The target is a RES domain-containing protein from Bacteroidota. Its binding site combines charged patches of both signs with exposed backbone and a few nonpolar side chains.

Target sequence: MMVYHLGRSKYATQLTGEGAKLHGGRWNVIGQPCIYTSAARSLCVLEYAANVYLDEIAQDLSFTAYEIPEDGWASFQLKELPAGWMEISSSMFVKEWGTKQLQKYLALKLPSVILPSEFNFLLNPLHPDFKKVHIKEVETFTFDSRIKK

Starting minibinder, 82 residues: SPYEFPLSPEMTPEEYAAILKKLIEAFRQAVLAGEPGATIREIVRQTKRVFREAKKNGKASEELQDAFDMFFNSPGGDYAVN

Predicted starting complex, target first:
């Protein structure tokens, strides 16, 4: 299965999850590396655009396409998700929940807060099966001037 | 706001980078302490303000850009503040 990240081209092939390790994320505590990806390139763009204004956009962006095993990810019913997972800033409770799941599974299929009918995939680079994750493609990306002002 | 640093065009690139890094560390400490979401969002807003002002004034060094990119534009980093 293919999943995608949009970010700075100089980091496009890094498989470390260092940004999430250093600063935490919605679903991980500081100290837990993970790679946040989306099910579609279009969702990557939407997720990126929700976080930055045009004058904050890095000049050299790329999509990285990751191939993950078809049996390499866990999914969750909405009722299984921690309370408050959709809040603008995730609580320590949500971050601790996600970190616990990442310690069990190679990847987590989780709904996007931006578009909850679509999914992000959190990859754990420390998982024993991470060697089955492969970068298949890196593609440069530039925002169309009509999309972001 | 304790996170709103005074900025001016006369500041050096090093001064902008130091303020940005101070705000990123304040973000980490606020997250570790379980501070309210409103506090987290204020730190993020101020971090973005410092970056924008540095760019506007021609003071965005490689050091400042790298710190900002690791915080917002690396695998896993761009979700940290959402």
């Amino acid at each position: 299965m293919m999943v995608y990240h949009l970010g700075r081209s100089k980091y496009a092939t890094q498989l470390t999850g260092e940004g999430a390790k250093l600063h935490g994320g919605r679903w991980n505590v500081i100290g837990q590396p993970c790679i946040y990806t989306s099910a579609a390139r279009s969702l990557c763009v939407l997720e990126y655009a929700a976080n930055v204004y045009l004058d904050e956009i890095a000049q050299d962006l790329s999509f990285t396409a990751y191939e993950i095993p078809e049996d390499g990810w866990a999914s969750f019913q909405l009722k299984e998700l921690p309370a408050g997972w959709m809040e603008i800033s995730s609580s320590m409770f949500v971050k601790e929940w996600g970190t616990k799941q990442l310690q069990k599974y190679l990847a987590l299929k989780l709904p996007s807060v931006i578009l909850p009918s679509e999914f992000n995939f959190l990859l754990n680079p420390l998982h024993p099966d991470f060697k089955k994750v492969h970068i298949k493609e890196v593609e440069t990306f530039t925002f169309d001037s009509r999309i972001k002002k | 706001s304790p996170y709103e640093f005074p900025l001016s065009p006369e500041m050096t690139p090093e001064e902008y980078a130091a303020i940005l890094k101070k705000l990123i560390e304040a973000f980490r400490q606020a997250v570790l302490a379980g501070e309210p979401g409103a506090t987290i969002r204020e730190i993020v807003r101020q971090t973005k303000r410092v970056f924008r002002e540095a760019k506007k004034n021609g003071k965005a060094s490689e050091e400042l850009q790298d710190a900002f990119d690791m915080f917002f534009n690396s695998p896993g980093g761009d979700y940290a503040v959402n």

The structures and effects here are computational: a prediction, not an assay, settles each outcome.

Binder Arg28, in helix 1, hydrogen-bonds to target Leu22's backbone and rests against target His23 and Ile30; binder Phe71, in helix 3, also meets that histidine. Do Arg28→Glu and Phe71→Asn leave predicted binding better or worse than at the start?

Far worse. No reliable pose emerges, perhaps because both substitutions remove cover from target His23.

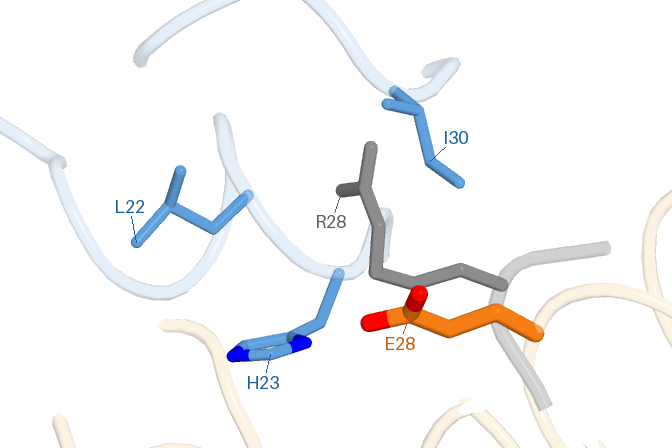
Arg28→Glu, with the old side chain gray, the new one orange, and target Leu22, His23 and Ile30 blue. Dashes in these pictures mark polar contacts in a single prediction; the description keeps to bonds found in a majority of the models.

In helix 2, binder Lys48 pairs with target Glu56 and bonds to target Asn51's backbone. Combine Lys48→Asn with Phe71→Thr, beside target His23: is this variant or the start predicted to bind more tightly?

The start, by a wide margin. The variant's placement is uncertain, and losing a salt bridge and an aromatic contact together may be why.

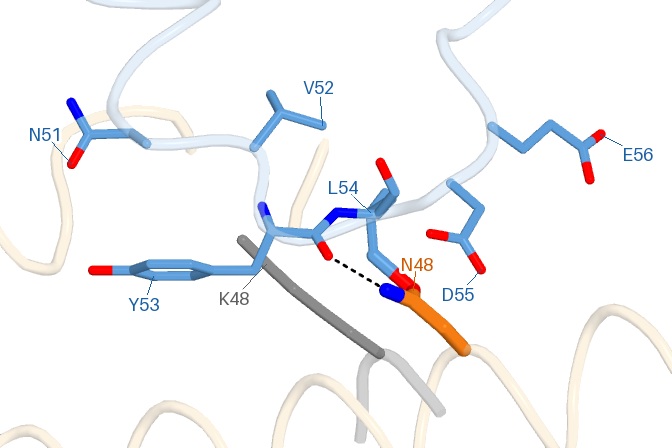
Lys48→Asn beside the target stretch from Asn51 to Glu56.

Binder Gly37, in helix 2, only grazes target Ser89. Is Gly37→Lys expected to enhance or reduce affinity?

It is expected to enhance it, and this becomes the best design so far. Lys37 forms a salt bridge with target Glu87 and a hydrogen bond to target Ser89's backbone, which likely explain the gain. The pose also shifts, bringing binder Asp66 against target Tyr11 and binder Asp78 against target Arg26.

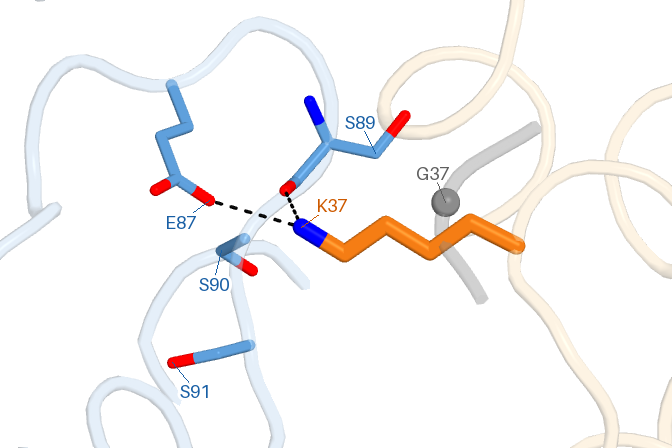
Gly37→Lys with target Glu87 and Ser89.

Binder Arg52, in helix 2, lies along target Tyr53 and Asp55 and pairs with target Glu56, while binder Arg28 still bonds to target Leu22. Do Arg28→Met and Arg52→Lys make modelled binding better or worse than in the best design so far?

Much worse, with no dependable pose. Methionine cannot donate arginine's hydrogen bond, and lysine keeps the charge with less reach; either could be responsible.

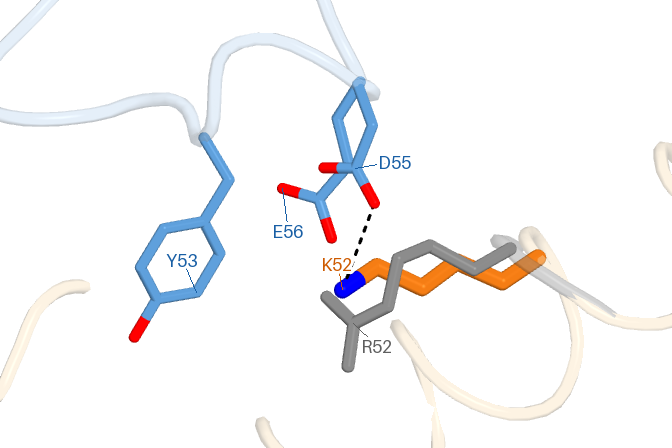
Arg52→Lys with target Tyr53, Asp55 and Glu56.

In helix 3, binder Glu62 and Asp66 form salt bridges with target Arg8 and Lys10, and Asp66 also bonds to target Tyr11. Which is predicted to bind more tightly, the Glu62→Gln, Asp66→Leu variant or the best design so far?

The best design so far, by a long way. The variant finds no convincing position, probably because this basic patch needs acidic partners.

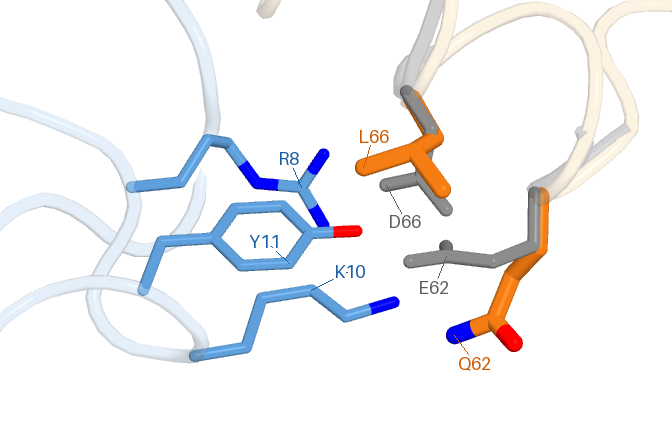
Glu62→Gln and Asp66→Leu, overlaid on the earlier pose, with target Arg8, Lys10 and Tyr11.

Binder Phe68, in helix 3, leans on target Glu56. Binder Asp78, in helix 4, pairs with target Arg26 and Lys95 and hydrogen-bonds to target Ser89 and Ser90. Should Phe68→Val with Asp78→Leu raise or lower predicted affinity?

They lower it sharply in the prediction. In a shifted pose, Val68 has no lasting contact and Leu78 lies against target His23. Leucine cannot sustain aspartate's polar network, though the missing ring may also matter.

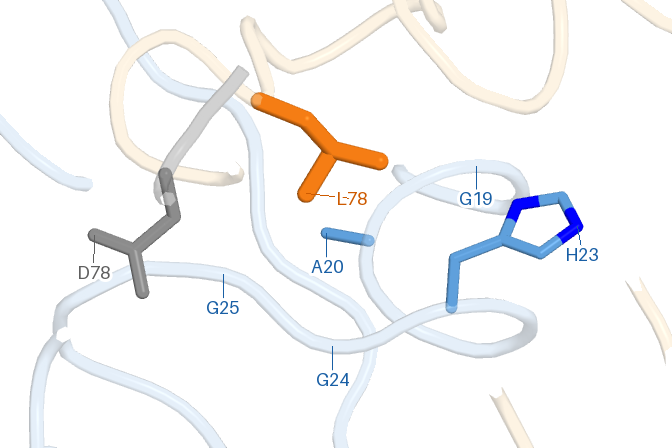
Asp78→Leu, with the old binder overlaid on the new pose, near target Gly19, His23 and Gly24.

Binder Phe27, in helix 1, touches target His23, and binder Arg41, in helix 2, bonds to target Ser89. Is computed binding better or worse with Phe27→Trp and Arg41→Ile?

Worse. Trp27 still meets the histidine, but Ile41 makes no consistent contact and binder Lys37 lets go of target Ser89. A looser hold on that loop is a plausible cause.

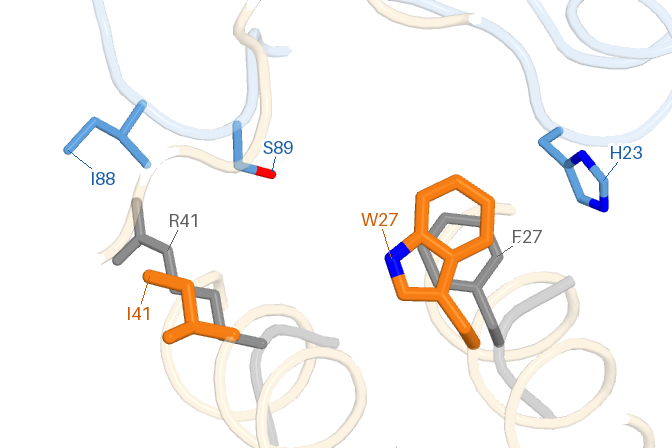
Phe27→Trp and Arg41→Ile with target His23, Ile88 and Ser89.

Take Phe71→Thr alone, replacing the ring against target His23. Does this variant or the best design so far have the tighter predicted binding?

The best design so far. Thr71 touches the histidine and even hydrogen-bonds to it, while binder Arg41 loses its bond to target Ser89. A broad ring apparently serves better here than a small polar group.

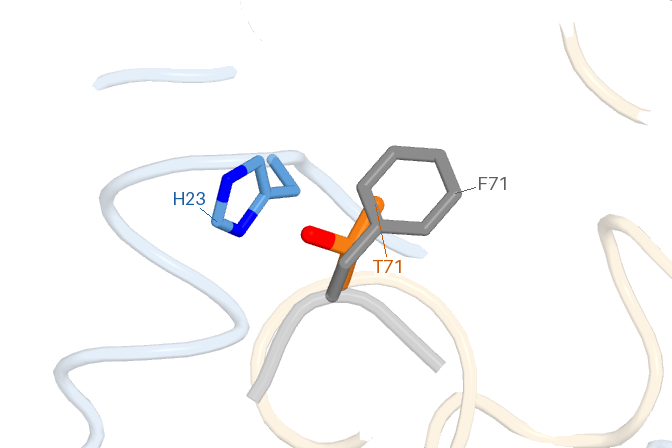
Phe71→Thr with target His23.

Arg52→Glu reverses the charge of a binder residue lying against target Tyr53, Asp55 and Glu56. Is it expected to strengthen or weaken binding?

It is expected to weaken it greatly. No trustworthy pose remains, most likely because attraction to the acidic patch turns into repulsion.

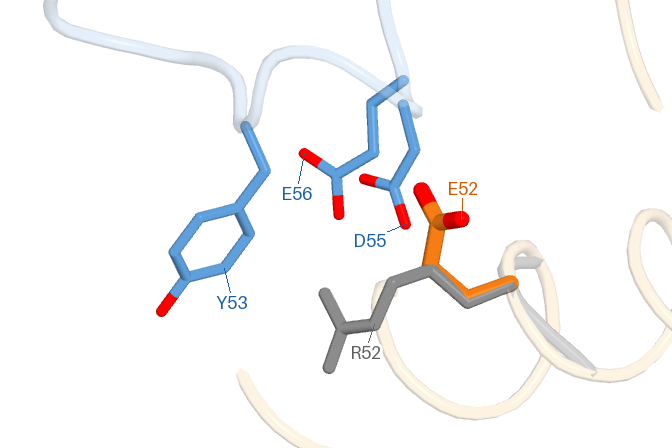
Arg52→Glu, overlaid on the earlier pose, with target Tyr53, Asp55 and Glu56.

Binder Lys37 engages target Glu87 and Ser89. Does Lys37→Ala leave predicted binding better or worse?

Worse. Alanine scarcely reaches the serine, and binder Arg41's bond to it also goes. With both glycine and alanine trailing lysine, the position seems to reward a long, positive side chain.

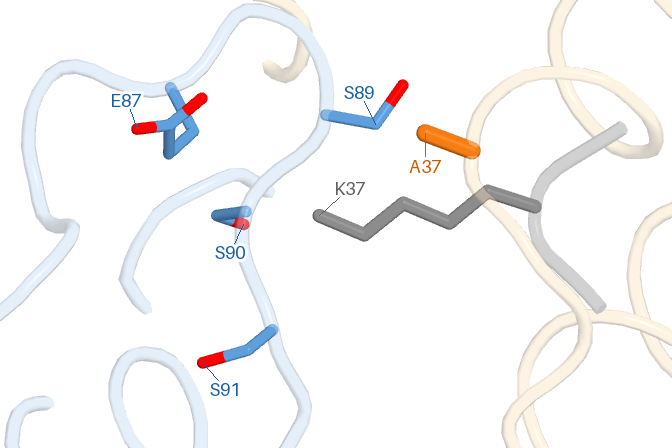
Lys37→Ala with target Glu87 and Ser89.

Binder Val31, in helix 1, sits against target Ile30, and binder Tyr79, in helix 4, against target Ser89. Compare Val31→Arg plus Tyr79→Asn with the best design so far: which is modelled to bind more tightly?

The best design so far. Arg31 gains a bond to target His23's backbone but comes close to the like charge of target Lys95. Asn79 makes little contact, and binder Asp78 loses its salt bridge to target Arg26. Repulsion and lost packing may both contribute.

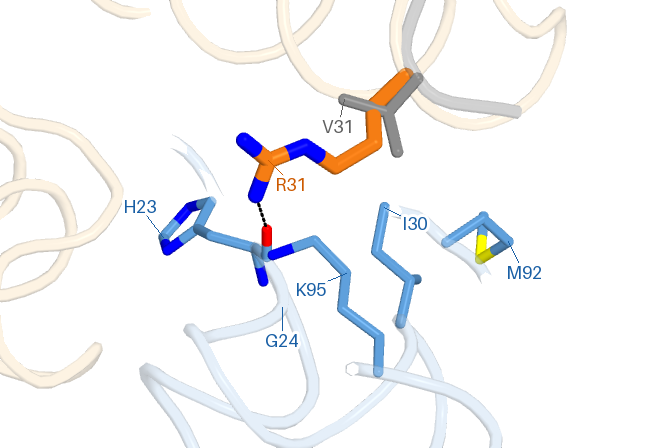
Val31→Arg with target His23, Ile30 and Lys95.

Binder Lys48 contacts target Asn51 and Glu56, whereas binder Gln65, in helix 3, merely brushes target Arg8 and Ala58. Are Lys48→Arg and Gln65→Trp expected to enhance or reduce affinity?

They are expected to enhance it, and both are carried forward. Arg48 keeps lysine's contacts and adds target Tyr53, while Trp65 covers target Glu56, Ile57 and Ala58. The added packing probably outweighs binder Asp69's lost salt bridge to target Arg8, though neither substitution can be credited alone.

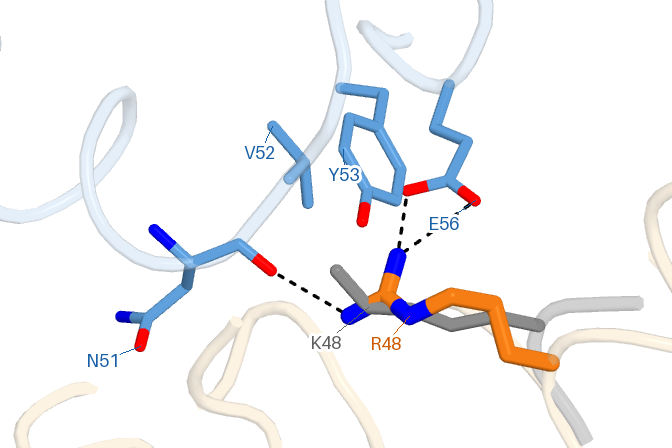
Lys48→Arg with target Asn51, Tyr53 and Glu56.

Binder Leu32, in helix 1, meets target Ile30, and binder Phe68 meets target Glu56. With Leu32→Ser and Phe68→Ile, is predicted binding better or worse than in the updated design?

Far worse. Ser32 hardly reaches target Ile30, and Ile68 has no stable partner. Both side chains seem too small to preserve the packing.

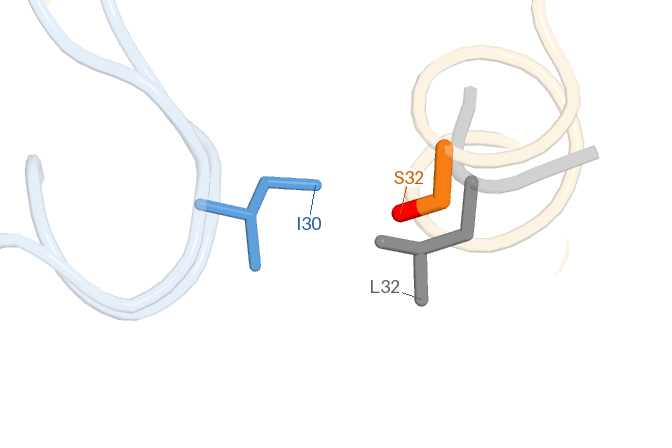
Leu32→Ser with target Ile30.

Binder Arg41 now only skims target Ile88 and Ser89. Pair Arg41→His with Phe68→Tyr, next to target Glu56: is this variant or the best design so far predicted to hold more tightly?

Neither; they look equivalent, so the substitutions are not kept. His41 rests on target Ser89, and Tyr68 adds a hydrogen bond to target Glu56. Retaining a ring at 68 may matter more than adding that bond.

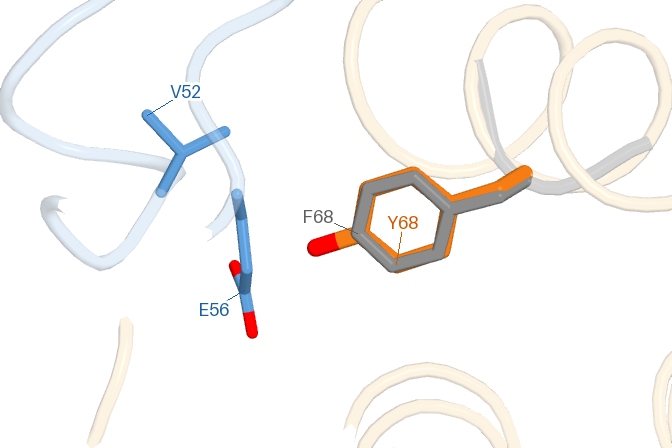
Phe68→Tyr with target Val52 and Glu56.

Binder Trp65 lies over target Glu56 to Ala58, and the binder's terminal Asn82 just reaches target Tyr53. Are Trp65→Glu and Asn82→Gln expected to raise or lower affinity?

Neither is expected, and the design stays unchanged. Glu65 gives up the packing and only brushes target Arg8, while Gln82 stays marginal. Tryptophan may be dispensable, or new contacts may compensate: binder Ile24 with target His23, and binder Asn73 with target Leu6.

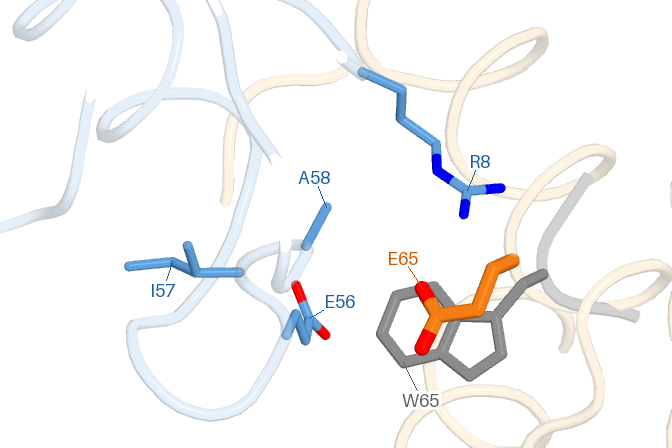
Trp65→Glu with target Arg8, Glu56, Ile57 and Ala58.

Binder Arg48 pairs with target Glu56, and binder Asp78 with target Arg26 and Lys95. Do Arg48→Glu and Asp78→Asn make computed binding better or worse?

Much worse, and the binder cannot be placed reliably. Reversing one charge and neutralizing the other presumably spoils the match at both patches.

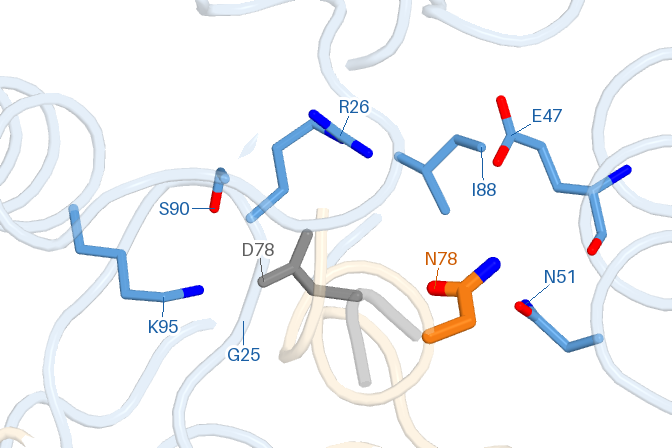
Asp78→Asn, overlaid on the earlier pose, with target Arg26, Ser90 and Lys95.

Binder Leu32 touches target Ile30, and binder Arg48 engages target Asn51, Tyr53 and Glu56. Which has the tighter predicted binding, the Leu32→Arg, Arg48→Gly variant or the best design so far?

The best design so far, by a large margin. The variant has no well-defined pose. Arginine may suit the nonpolar contact poorly, while glycine removes a salt bridge and could loosen helix 2.

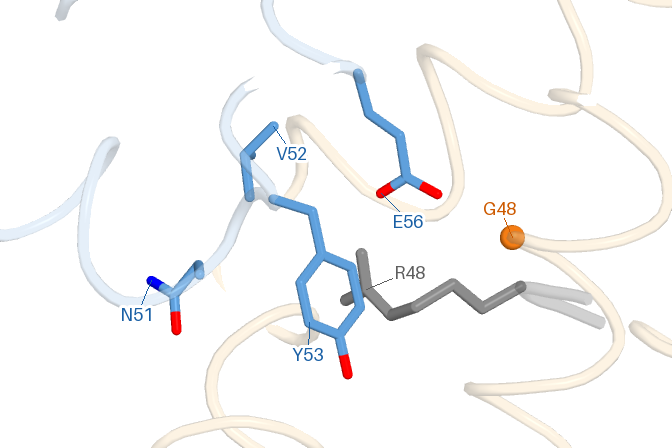
Arg48→Gly with target Asn51, Tyr53 and Glu56.

Binder Phe72, in helix 3, makes glancing contact with target Asn51, and binder Pro75, in helix 4, rests on target Tyr36. Are Phe72→Met and Pro75→Gly expected to enhance or reduce affinity?

They are expected to enhance it greatly, and both are kept. Met72 lies against target Val52 and bonds through its backbone to target Asn51, while Gly75 bonds backbone to backbone with target Gly24. Binder Asp69 and Asn73 gain bonds to target Tyr48 and Asn51 respectively, though binder Arg48 loses its bond to the latter. Greater flexibility may let this segment settle closer, but the two contributions cannot be separated.

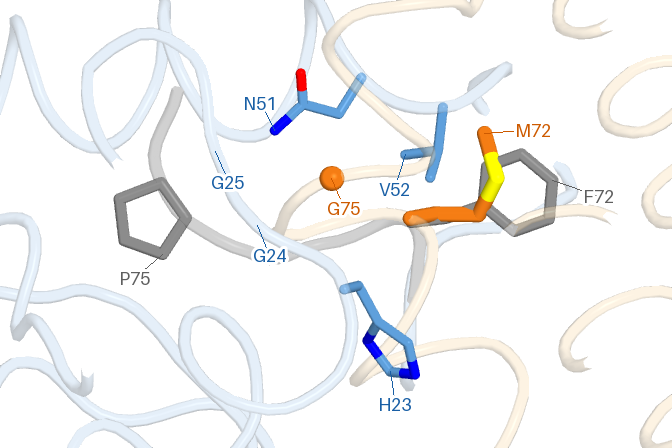
Phe72→Met and Pro75→Gly, with the old binder overlaid on the new pose, near target Gly24, Asn51 and Val52.

The best design overall carries Gly37→Lys, Lys48→Arg, Gln65→Trp, Phe72→Met and Pro75→Gly. It is predicted to bind far better than the start, with a confidently modelled interface.

Its sequence: SPYEFPLSPEMTPEEYAAILKKLIEAFRQAVLAGEPKATIREIVRQTRRVFREAKKNGKASEELWDAFDMFMNSGGGDYAVN

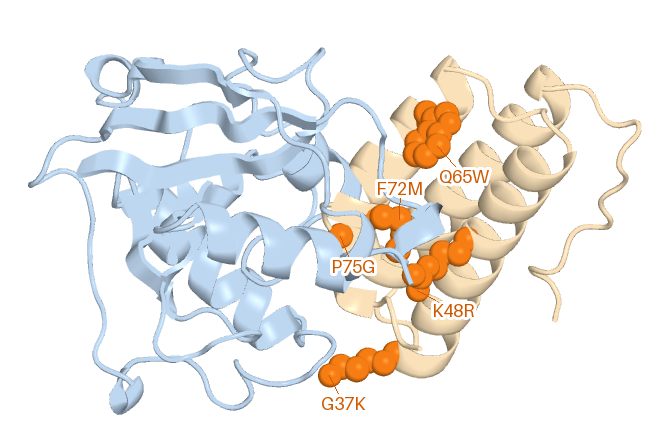
The final complex, with the target pale blue, the binder pale orange and side chains that differ from the start as orange spheres.

Against this target, the predictions favor matched charges. They prefer positive binder residues at 37, facing target Glu87, and at 48 and 52, near target Glu56. They prefer acids at 62 and 66, facing target Arg8 and Lys10, and at 78, facing target Arg26 and Lys95.

They also favor nonpolar binder residues at 31 and 32 against target Ile30, rings at 68 and 71 against target Glu56 and His23 respectively, and binder Met72 with Gly75 for backbone hydrogen bonding. Only positions 37, 52 and 71 are tested singly, so the other preferences are less certain, and 65 appears tolerant. The predictions argue against reversing or neutralizing paired charges, shrinking side chains that pack, and trading a ring for a small hydrogen-bonding group.